Nanobody mutations at the surface of a PilZ domain

The target is a PilZ domain-containing protein from an Acidobacteriota bacterium: MVTPFFDDAKDSAGRILPRHIFEARIGIRLQRGRQRLTLHGWTRDFSESGLGAFVAEALVLGELVTLEVPLPNCDKQVIPAKIARVLGTECGFQFTALSAEQRTRIRAALKAHPVIPYHSKGQ

The starting binder is a nanobody, numbered sequentially along its chain: QVQLVETGGGSVQAGDSLTLSCAASERNENIEILGWYRQVPGKEREPVAALFTRGGSTNYADSVEGRFTISRDNAKNTMYLRMSSLKPEDTAVYYCAALIERSSSYAESYWGQGTQVTVSS

In silico complex, binder last:
């Protein structure tokens, strides 16, 4: 059973955005105080608005990060994001500042990945 | 709960091969990712290789792509990391992990205790 790592992504009509299987290694750059850190995670899924991943290190809700995402059919994308969900080692990232070009690249990548079947909320 | 035990670590020379094993105490059909991580003292633990059980795909850190191979033997509940063309930079404690999503609101990870790999030039 596949469950999304992030909630409440919706299109302009209020419909829940579909999530797609995305199985990759990502980089997660963040700054805590004066220290710059690069962490890594294994993704499970993504959508137009974000991605879900397992991350071994502790992350904090609301933290701003820069993701290094190996989208298919293009070079690694550098995407600003906010940590929107943290449950154990599961983390959801919400993209915060996508250019029109990046949005196009994400949409193209989504077409290349299978949609994950929707389950009822809470499952 | 799943217990994971790594074996196969040791000291080798640069260019050697080494295979790590990770035996699980029981089958668990809810495992979503079987993975290998490594940690060098003073640095964050990094993912090295993963097997995504849903689709059967594998993924690797750039630094090990083409040299390391993750695999599993379901009959033995054992995962492997075959490491070839080892470099001193591969020196680390290696951990196996099983990442399990129990519900839409909860995920668990199970980790081994780690096995040291030391690669001398």
């Amino acid at each position: 059973m596949v469950t999304p790592f992030f909630d409440d992504a919706k299109d302009s009509a209020g419909r829940i955005l579909p999530r797609h299987i995305f199985e990759a290694r990502i980089g997660i750059r963040l700054q805590r105080g004066r220290q710059r850190l690069t962490l890594h995670g294994w993704t499970r899924d993504f959508s137009e608005s974000g991605l879900g991943a397992f991350v071994a290190e502790a992350l904090v809700l609301g933290e701003l990060v820069t993701l290094e995402v190996p989208l298919p059919n293009c070079d690694k994308q550098v995407i600003p994001a906010k940590i929107a969900r943290v449950l154990g080692t599961e983390c959801g990232f919400q993209f915060t500042a996508l250019s029109a070009e990046q949005r196009t690249r994400i949409r193209a990548a989504l077409k290349a990945h299978p949609v994950i079947p929707y389950h009822s909320k809470g499952q | 709960q799943v217990q994971l035990v790594e074996t196969g670590g040791g000291s080798v020379q640069a260019g050697d091969s080494l295979t790590l094993s990770c035996a699980a105490s029981e089958r668990n059909e809810n495992i979503e990712i079987l993975g290998w991580y490594r940690q060098v003292p003073g640095k964050e633990r990094e993912p090295v290789a993963a097997l995504f059980t849903r689709g059967g795909s594998t993924n690797y850190a750039d630094s090990v792509e083409g040299r390391f191979t993750i695999s599993r033997d379901n009959a033995k509940n054992t995962m492997y990391l075959r490491m070839s063309s080892l470099k001193p930079e591969d020196t680390a404690v290696y951990y196996c992990a099983a990442l399990i999503e129990r519900s839409s609101s909860y995920a668990e990870s199970y980790w081994g205790q780690g096995t040291q790999v030391t690669v001398s030039s």

The site lies across the target's strands and adjoining loops. It offers two aromatic residues, Trp42 and Phe54, amid charged ones such as Glu23, Arg25, Arg44 and Glu90. The nanobody meets it with its framework as well as its CDR loops. All structures and effects on binding here are computed, not measured, and may be mistaken. Each design is compared with the parent, meaning the best design up to that point.

The first design changes phenylalanine 52 to isoleucine in CDR2, where the ring rests against the target's Glu23 and Trp42. It scores far below the parent, and no reliable binding pose emerges. A branched aliphatic side chain probably cannot reproduce the ring's flat contact with the tryptophan.

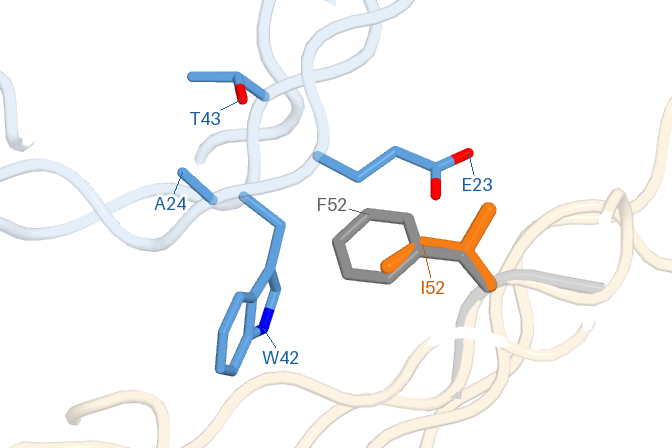
Phenylalanine 52 to isoleucine, overlaid on the parent's pose near Glu23 and Trp42, with the old side chain gray, the new one orange and target residues blue. Only one of the repeated predictions is pictured each time, with dashes for its possible hydrogen bonds; the text follows the consensus of the predictions, so the two can differ.

In CDR3, serine 109 to asparagine alters a residue that only grazes the target's Thr89. The mutation is predicted to diminish binding, and the placement of the nanobody becomes uncertain. So slight an original contact does not explain the loss.

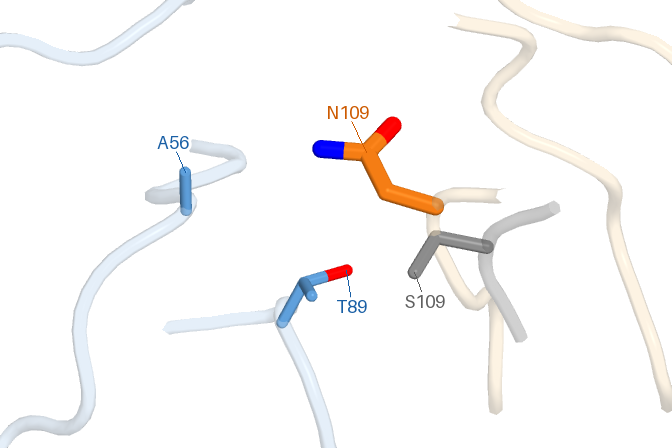
Serine 109 to asparagine, beside the target's Ala56 and Thr89.

Glutamate 32 to leucine replaces a CDR1 residue that forms a salt bridge with the target's Arg44. This design is expected to be a weaker binder and has no dependable pose. Leucine cannot pair with arginine, which may matter at this stage.

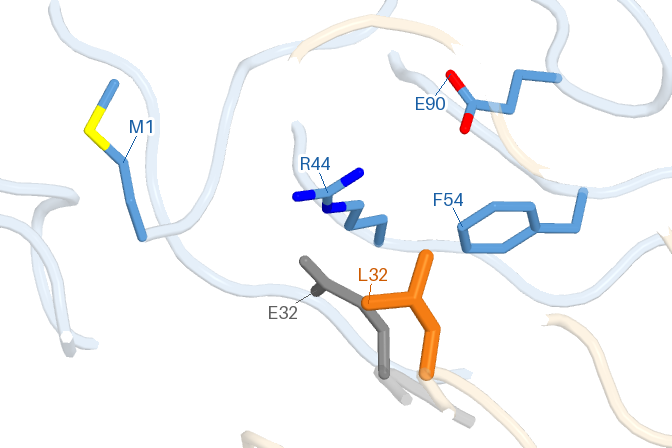
Glutamate 32 to leucine, with the target's Arg44, Phe54 and Glu90.

Two CDR3 mutations come together next, serine 105 to glycine and alanine 107 to threonine. The serine brushes the target's Arg85 and Leu87, and the alanine lies against its Glu90. The modelled interface improves, and this design becomes the parent. Thr107 packs against the target's Phe54 and Glu90 and hydrogen-bonds to the latter, while Gly105 makes little contact. The binder's Tyr106 gains contact with Leu87, though its Arg54 leaves Ile21 and its Glu101 loses a salt bridge to Arg44. Threonine's methyl and hydroxyl plausibly suit this mixed surface, but the pair is not separated here.

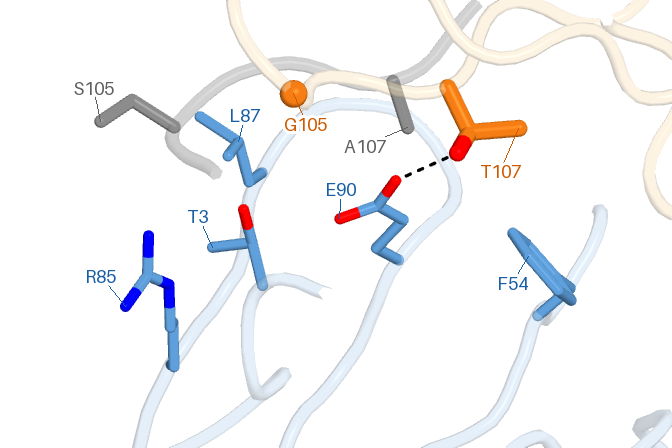
Serine 105 to glycine and alanine 107 to threonine, with the target's Phe54, Arg85, Leu87 and Glu90.

Glycine 55 to threonine adds a side chain in CDR2, where the backbone hydrogen-bonds to the target's Glu23. The design scores above the parent and takes its place. Thr55 hydrogen-bonds to Glu23 and packs against both it and Ile21, so a small side chain with polar and nonpolar parts seems to fit. Elsewhere, the binder's Arg54 gains a salt bridge to Glu23, its Glu32 meets the target's Phe54, and its Thr107 pairs backbone to backbone with Thr89.

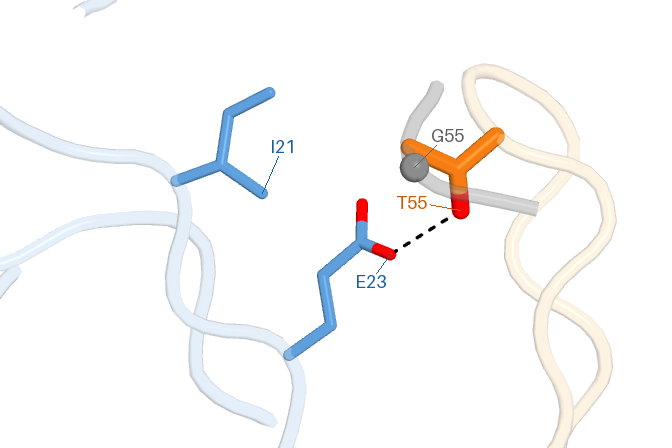
Glycine 55 to threonine, beside the target's Ile21 and Glu23.

Arginine 54 to asparagine changes the neighboring CDR2 residue, which has that salt bridge and a hydrogen bond to the backbone of the target's Arg44. Predicted binding is much weaker. Asn54 hardly reaches Arg44, and it likely lacks both the length and the charge to engage Glu23.

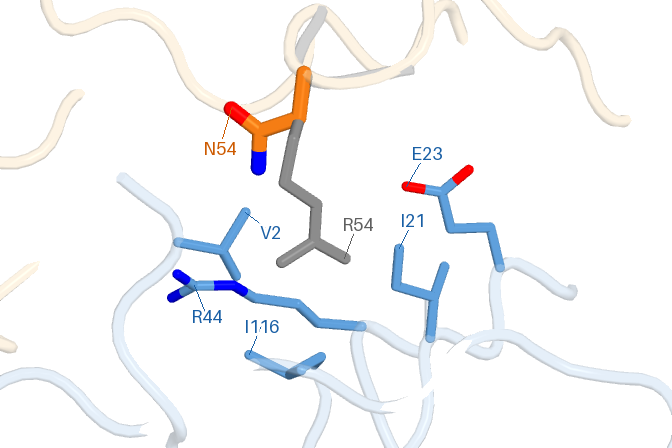
Arginine 54 to asparagine, with the target's Ile21, Glu23 and Arg44.

Asparagine 59 to valine concerns a CDR2 residue that hydrogen-bonds to the backbone of the target's Glu23 and packs against Ala24 and Trp42. The design scores level with the parent, which stays. Valine touches all these residues without the hydrogen bond, suggesting that the bond is dispensable or that packing compensates.

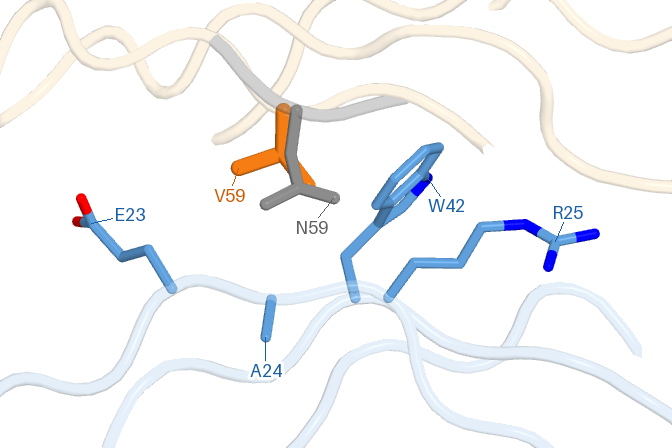
Asparagine 59 to valine, with the target's Glu23, Ala24 and Trp42.

Asparagine 59 to glutamine lengthens the same side chain, which lies against Ala24 and Trp42. The modelled interface is about as good as before, and the parent is retained. Glutamine keeps the backbone hydrogen bond and adds packing on Glu23, while the binder's Glu101 picks up a salt bridge to Lys121. Extra contacts evidently need not bring a gain.

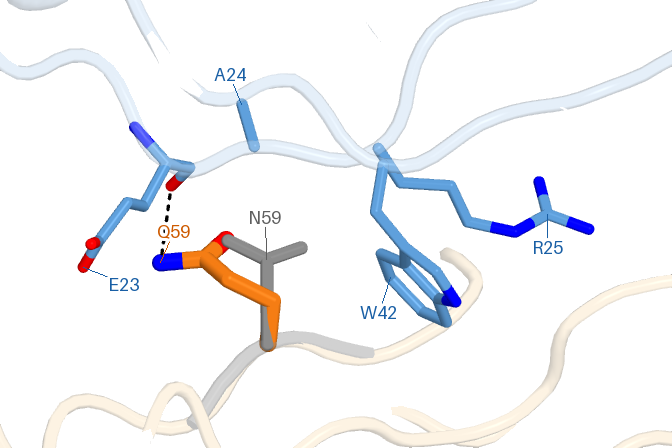
Asparagine 59 to glutamine, with the target's Glu23, Ala24 and Trp42.

The next design combines phenylalanine 52 to methionine with threonine 107 to isoleucine. The ring lies on the target's Glu23 and Trp42, and the threonine touches its Phe54 and hydrogen-bonds with Thr89. Together they are predicted to diminish binding sharply, leaving no trustworthy pose. Losing the ring could be enough, so Ile107 cannot be judged.

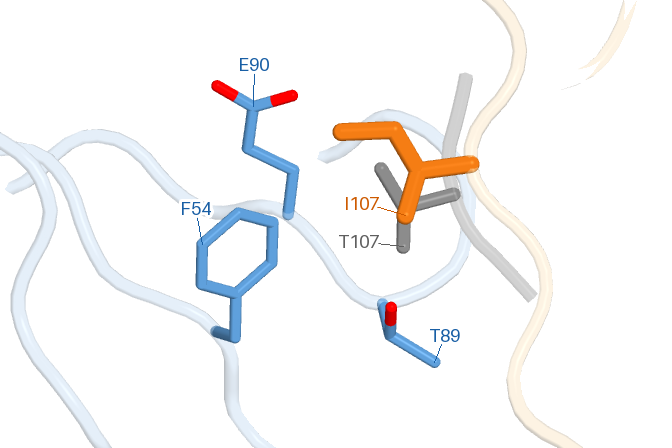
Threonine 107 to isoleucine, overlaid on the parent's pose near the target's Phe54, Thr89 and Glu90.

Threonine 55 to histidine puts a ring where the binder packs on the target's Ile21 and Glu23 and hydrogen-bonds to the latter. The modelled interface deteriorates greatly. His55 keeps the hydrogen bond and the Ile21 contact but no longer packs on Glu23, and the binder's Arg54 loses its links to Glu23 and the Arg44 backbone. The larger side chain may displace its neighbor.

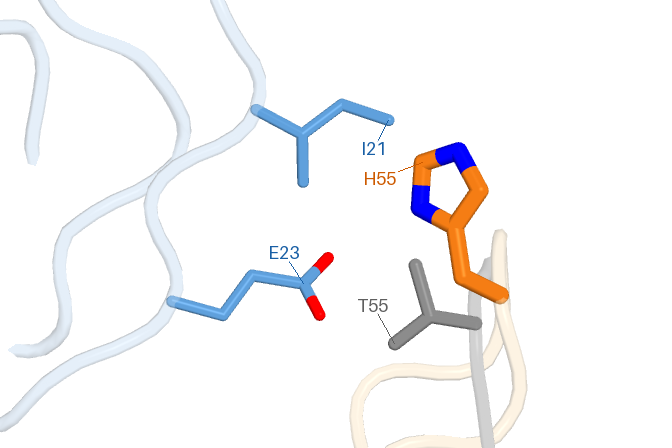
Threonine 55 to histidine, beside the target's Ile21 and Glu23.

Phenylalanine 52 to leucine returns to the contact with the target's Glu23 and Trp42. A far weaker binder is expected, and no convincing pose is found. As with isoleucine, hydrophobicity alone seems insufficient here.

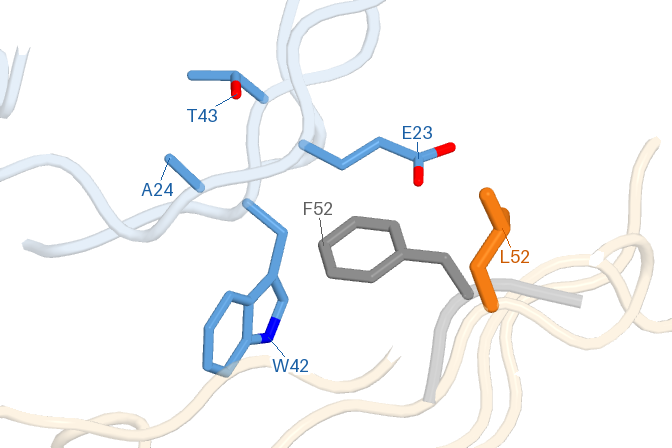
Phenylalanine 52 to leucine, overlaid on the parent's pose near the target's Glu23 and Trp42.

Alanine 50 to phenylalanine and threonine 55 to asparagine are then made together in CDR2. The alanine sits against the target's Trp42, and the threonine against Ile21 and Glu23. This design scores far below the parent, with its pose unresolved. A ring may not fit at position 50, and asparagine lacks threonine's methyl group; either could be responsible.

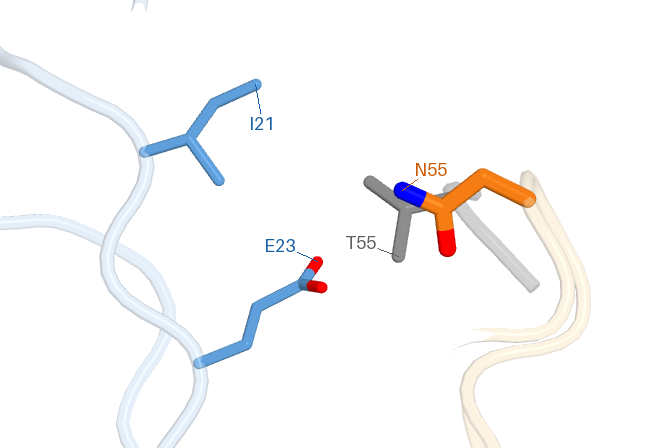
Threonine 55 to asparagine, overlaid on the parent's pose near the target's Ile21 and Glu23.

Another pair is alanine 50 to tryptophan, at the Trp42 contact, and glycine 105 to alanine, which skims the target's Leu87 and Glu90. The modelled interface deteriorates severely and has no reliable arrangement. Crowding against Trp42 would account for both designs with a large residue at 50, although neither tests it alone.

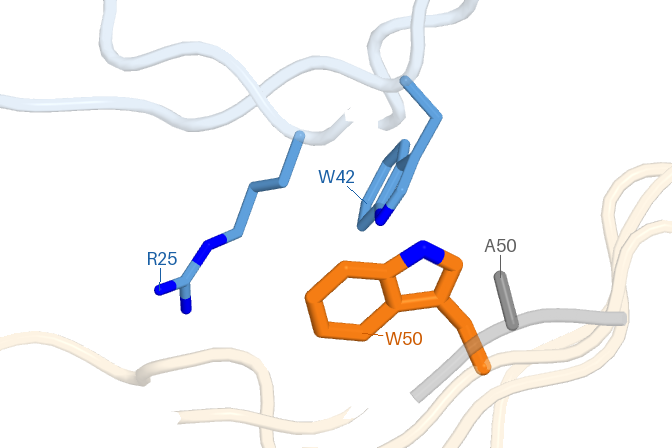
Alanine 50 to tryptophan, with the target's Arg25 and Trp42.

Phenylalanine 52 to tryptophan enlarges the ring that rests on the target's Glu23 and Trp42. The mutation is predicted to diminish binding greatly. Trp52 keeps those contacts, reaches Ala24 and hydrogen-bonds to the Thr43 backbone. However, the binder's Ile33 loses Trp42, its Glu44 loses Leu39, and its Glu46 loses a salt bridge to Arg25. The bigger ring probably shifts the whole nanobody, so size appears to matter as well as aromaticity.

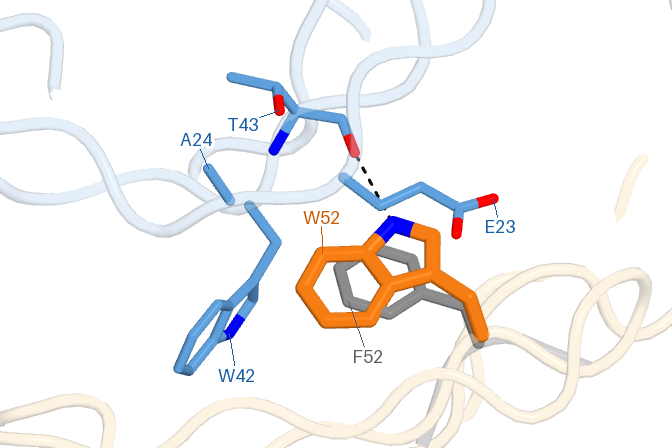
Phenylalanine 52 to tryptophan, with the target's Glu23, Ala24, Trp42 and Thr43.

Asparagine 59 to aspartate introduces a charge at the contact with the target's Ala24, Trp42 and Glu23 backbone. The design scores far below the parent. Asp59 still touches Trp42 but leaves Ala24 and bonds to the Arg25 backbone instead, and the binder's Glu32, Ile33 and Glu46 all lose contacts. Since neutral valine and glutamine are tolerated, a negative charge near Glu23 is the likely cause.

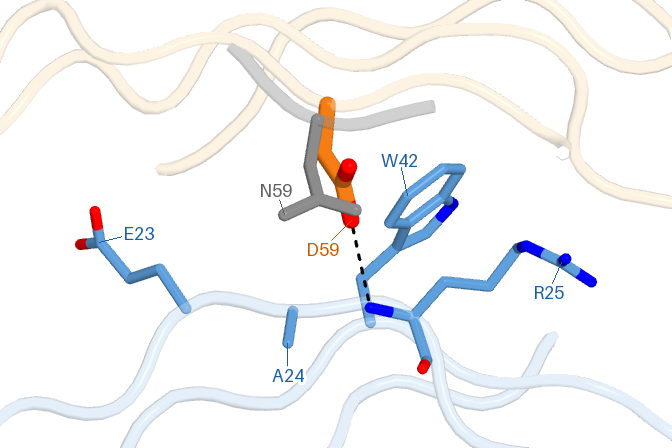
Asparagine 59 to aspartate, with the target's Glu23, Ala24, Arg25 and Trp42.

Leucine 99 to phenylalanine changes a CDR3 residue that packs against the target's Phe54. It is predicted to boost binding, and the design becomes the parent. Phe99 holds that contact and extends to Ala56 and Thr89, apparently covering surface that leucine leaves open. The binder's Pro47 also gains packing on Arg25, and its Glu101 a salt bridge to Lys121.

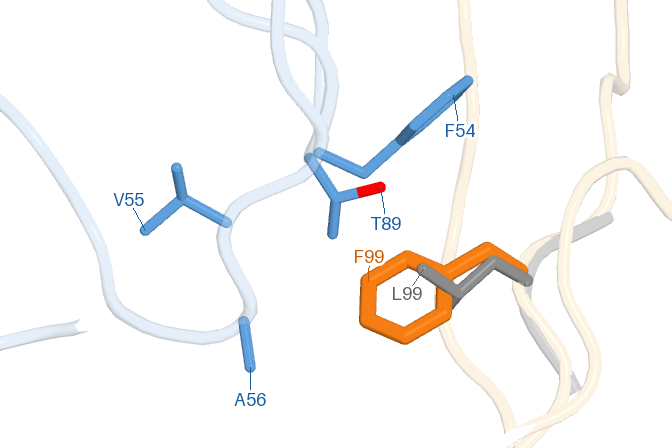
Leucine 99 to phenylalanine, with the target's Phe54, Ala56 and Thr89.

Asparagine 59 to phenylalanine is paired with serine 109 to aspartate. In this parent the asparagine touches the target's Ala24 and Trp42 and bonds to the Arg25 backbone, while the serine grazes Thr89. The design is expected to be a much weaker binder and yields no credible pose. Bulk at 59 may be responsible, but position 109 has already proved sensitive on its own.

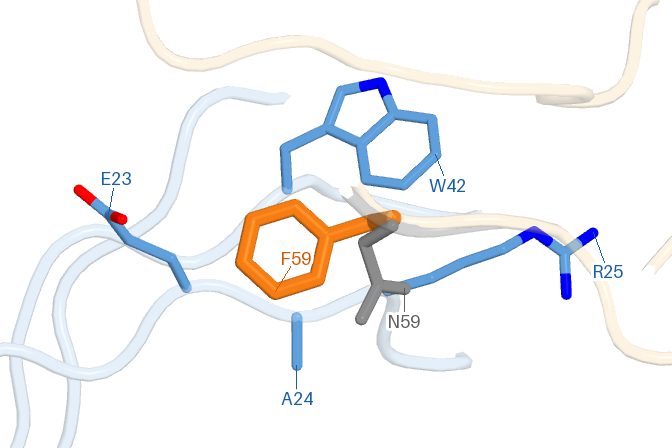
Asparagine 59 to phenylalanine, overlaid on the parent's pose near the target's Ala24, Arg25 and Trp42.

Glycine 105 to serine restores the starting residue at a spot in faint contact with the target's Arg85, Leu87 and Glu90. Predicted binding is essentially unchanged, and the parent stays. Ser105 also makes little contact, and the binder's Glu101 loses its bridge to Lys121 at no clear cost. This suggests that Thr107 supplied the earlier paired gain.

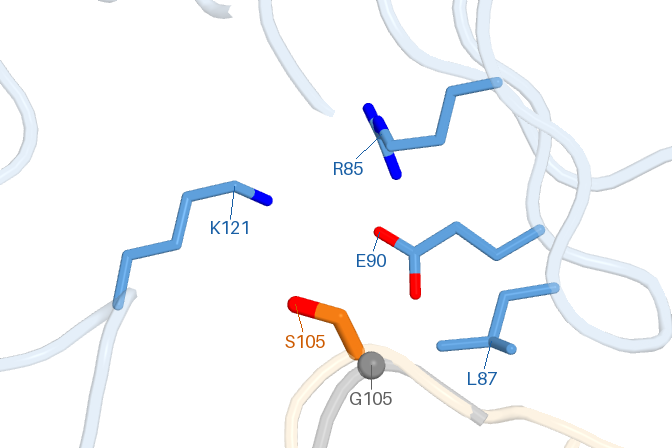
Glycine 105 to serine, with the target's Arg85, Leu87, Glu90 and Lys121.

The best design overall carries glycine 55 to threonine, leucine 99 to phenylalanine, serine 105 to glycine and alanine 107 to threonine. It scores far above the starting nanobody, and its interface is predicted with confidence: QVQLVETGGGSVQAGDSLTLSCAASERNENIEILGWYRQVPGKEREPVAALFTRTGSTNYADSVEGRFTISRDNAKNTMYLRMSSLKPEDTAVYYCAAFIERSSGYTESYWGQGTQVTVSS

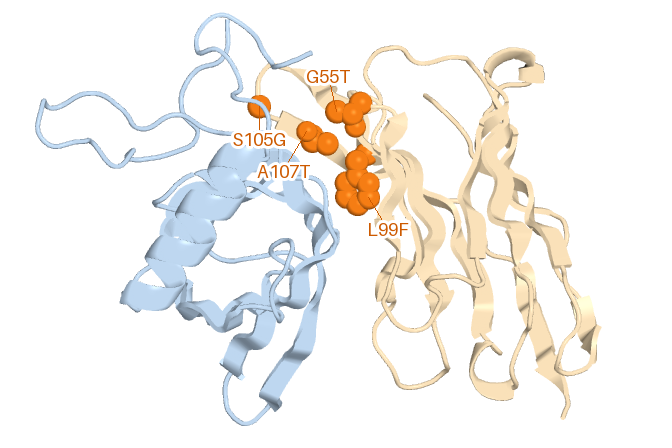
The final complex, with the target pale blue, the binder pale orange and side chains that differ from the start as orange spheres.

The predictions favor a binder that covers both of the target's aromatic residues. At Trp42, they favor phenylalanine at binder position 52 and probably a small residue at 50, supported by framework Tyr37 and Pro47. At the target's Phe54, they favor an aromatic ring at 99 and threonine at 107, which also hydrogen-bonds with Thr89 and Glu90. Around Glu23, they favor arginine at 54, although its salt bridge is absent from the final model, threonine at 55, and a neutral residue of modest size at 59. Position 105 accepts glycine or serine.

The changes to avoid are aliphatic residues or tryptophan at 52, asparagine at 54, histidine at 55, aspartate at 59 and, on evidence from paired mutations only, large rings at 50 or 59. Glu32 and Ser109 are also best retained. Added contacts are not enough in these models: the favored side chains add them while leaving the rest of the interface largely in place.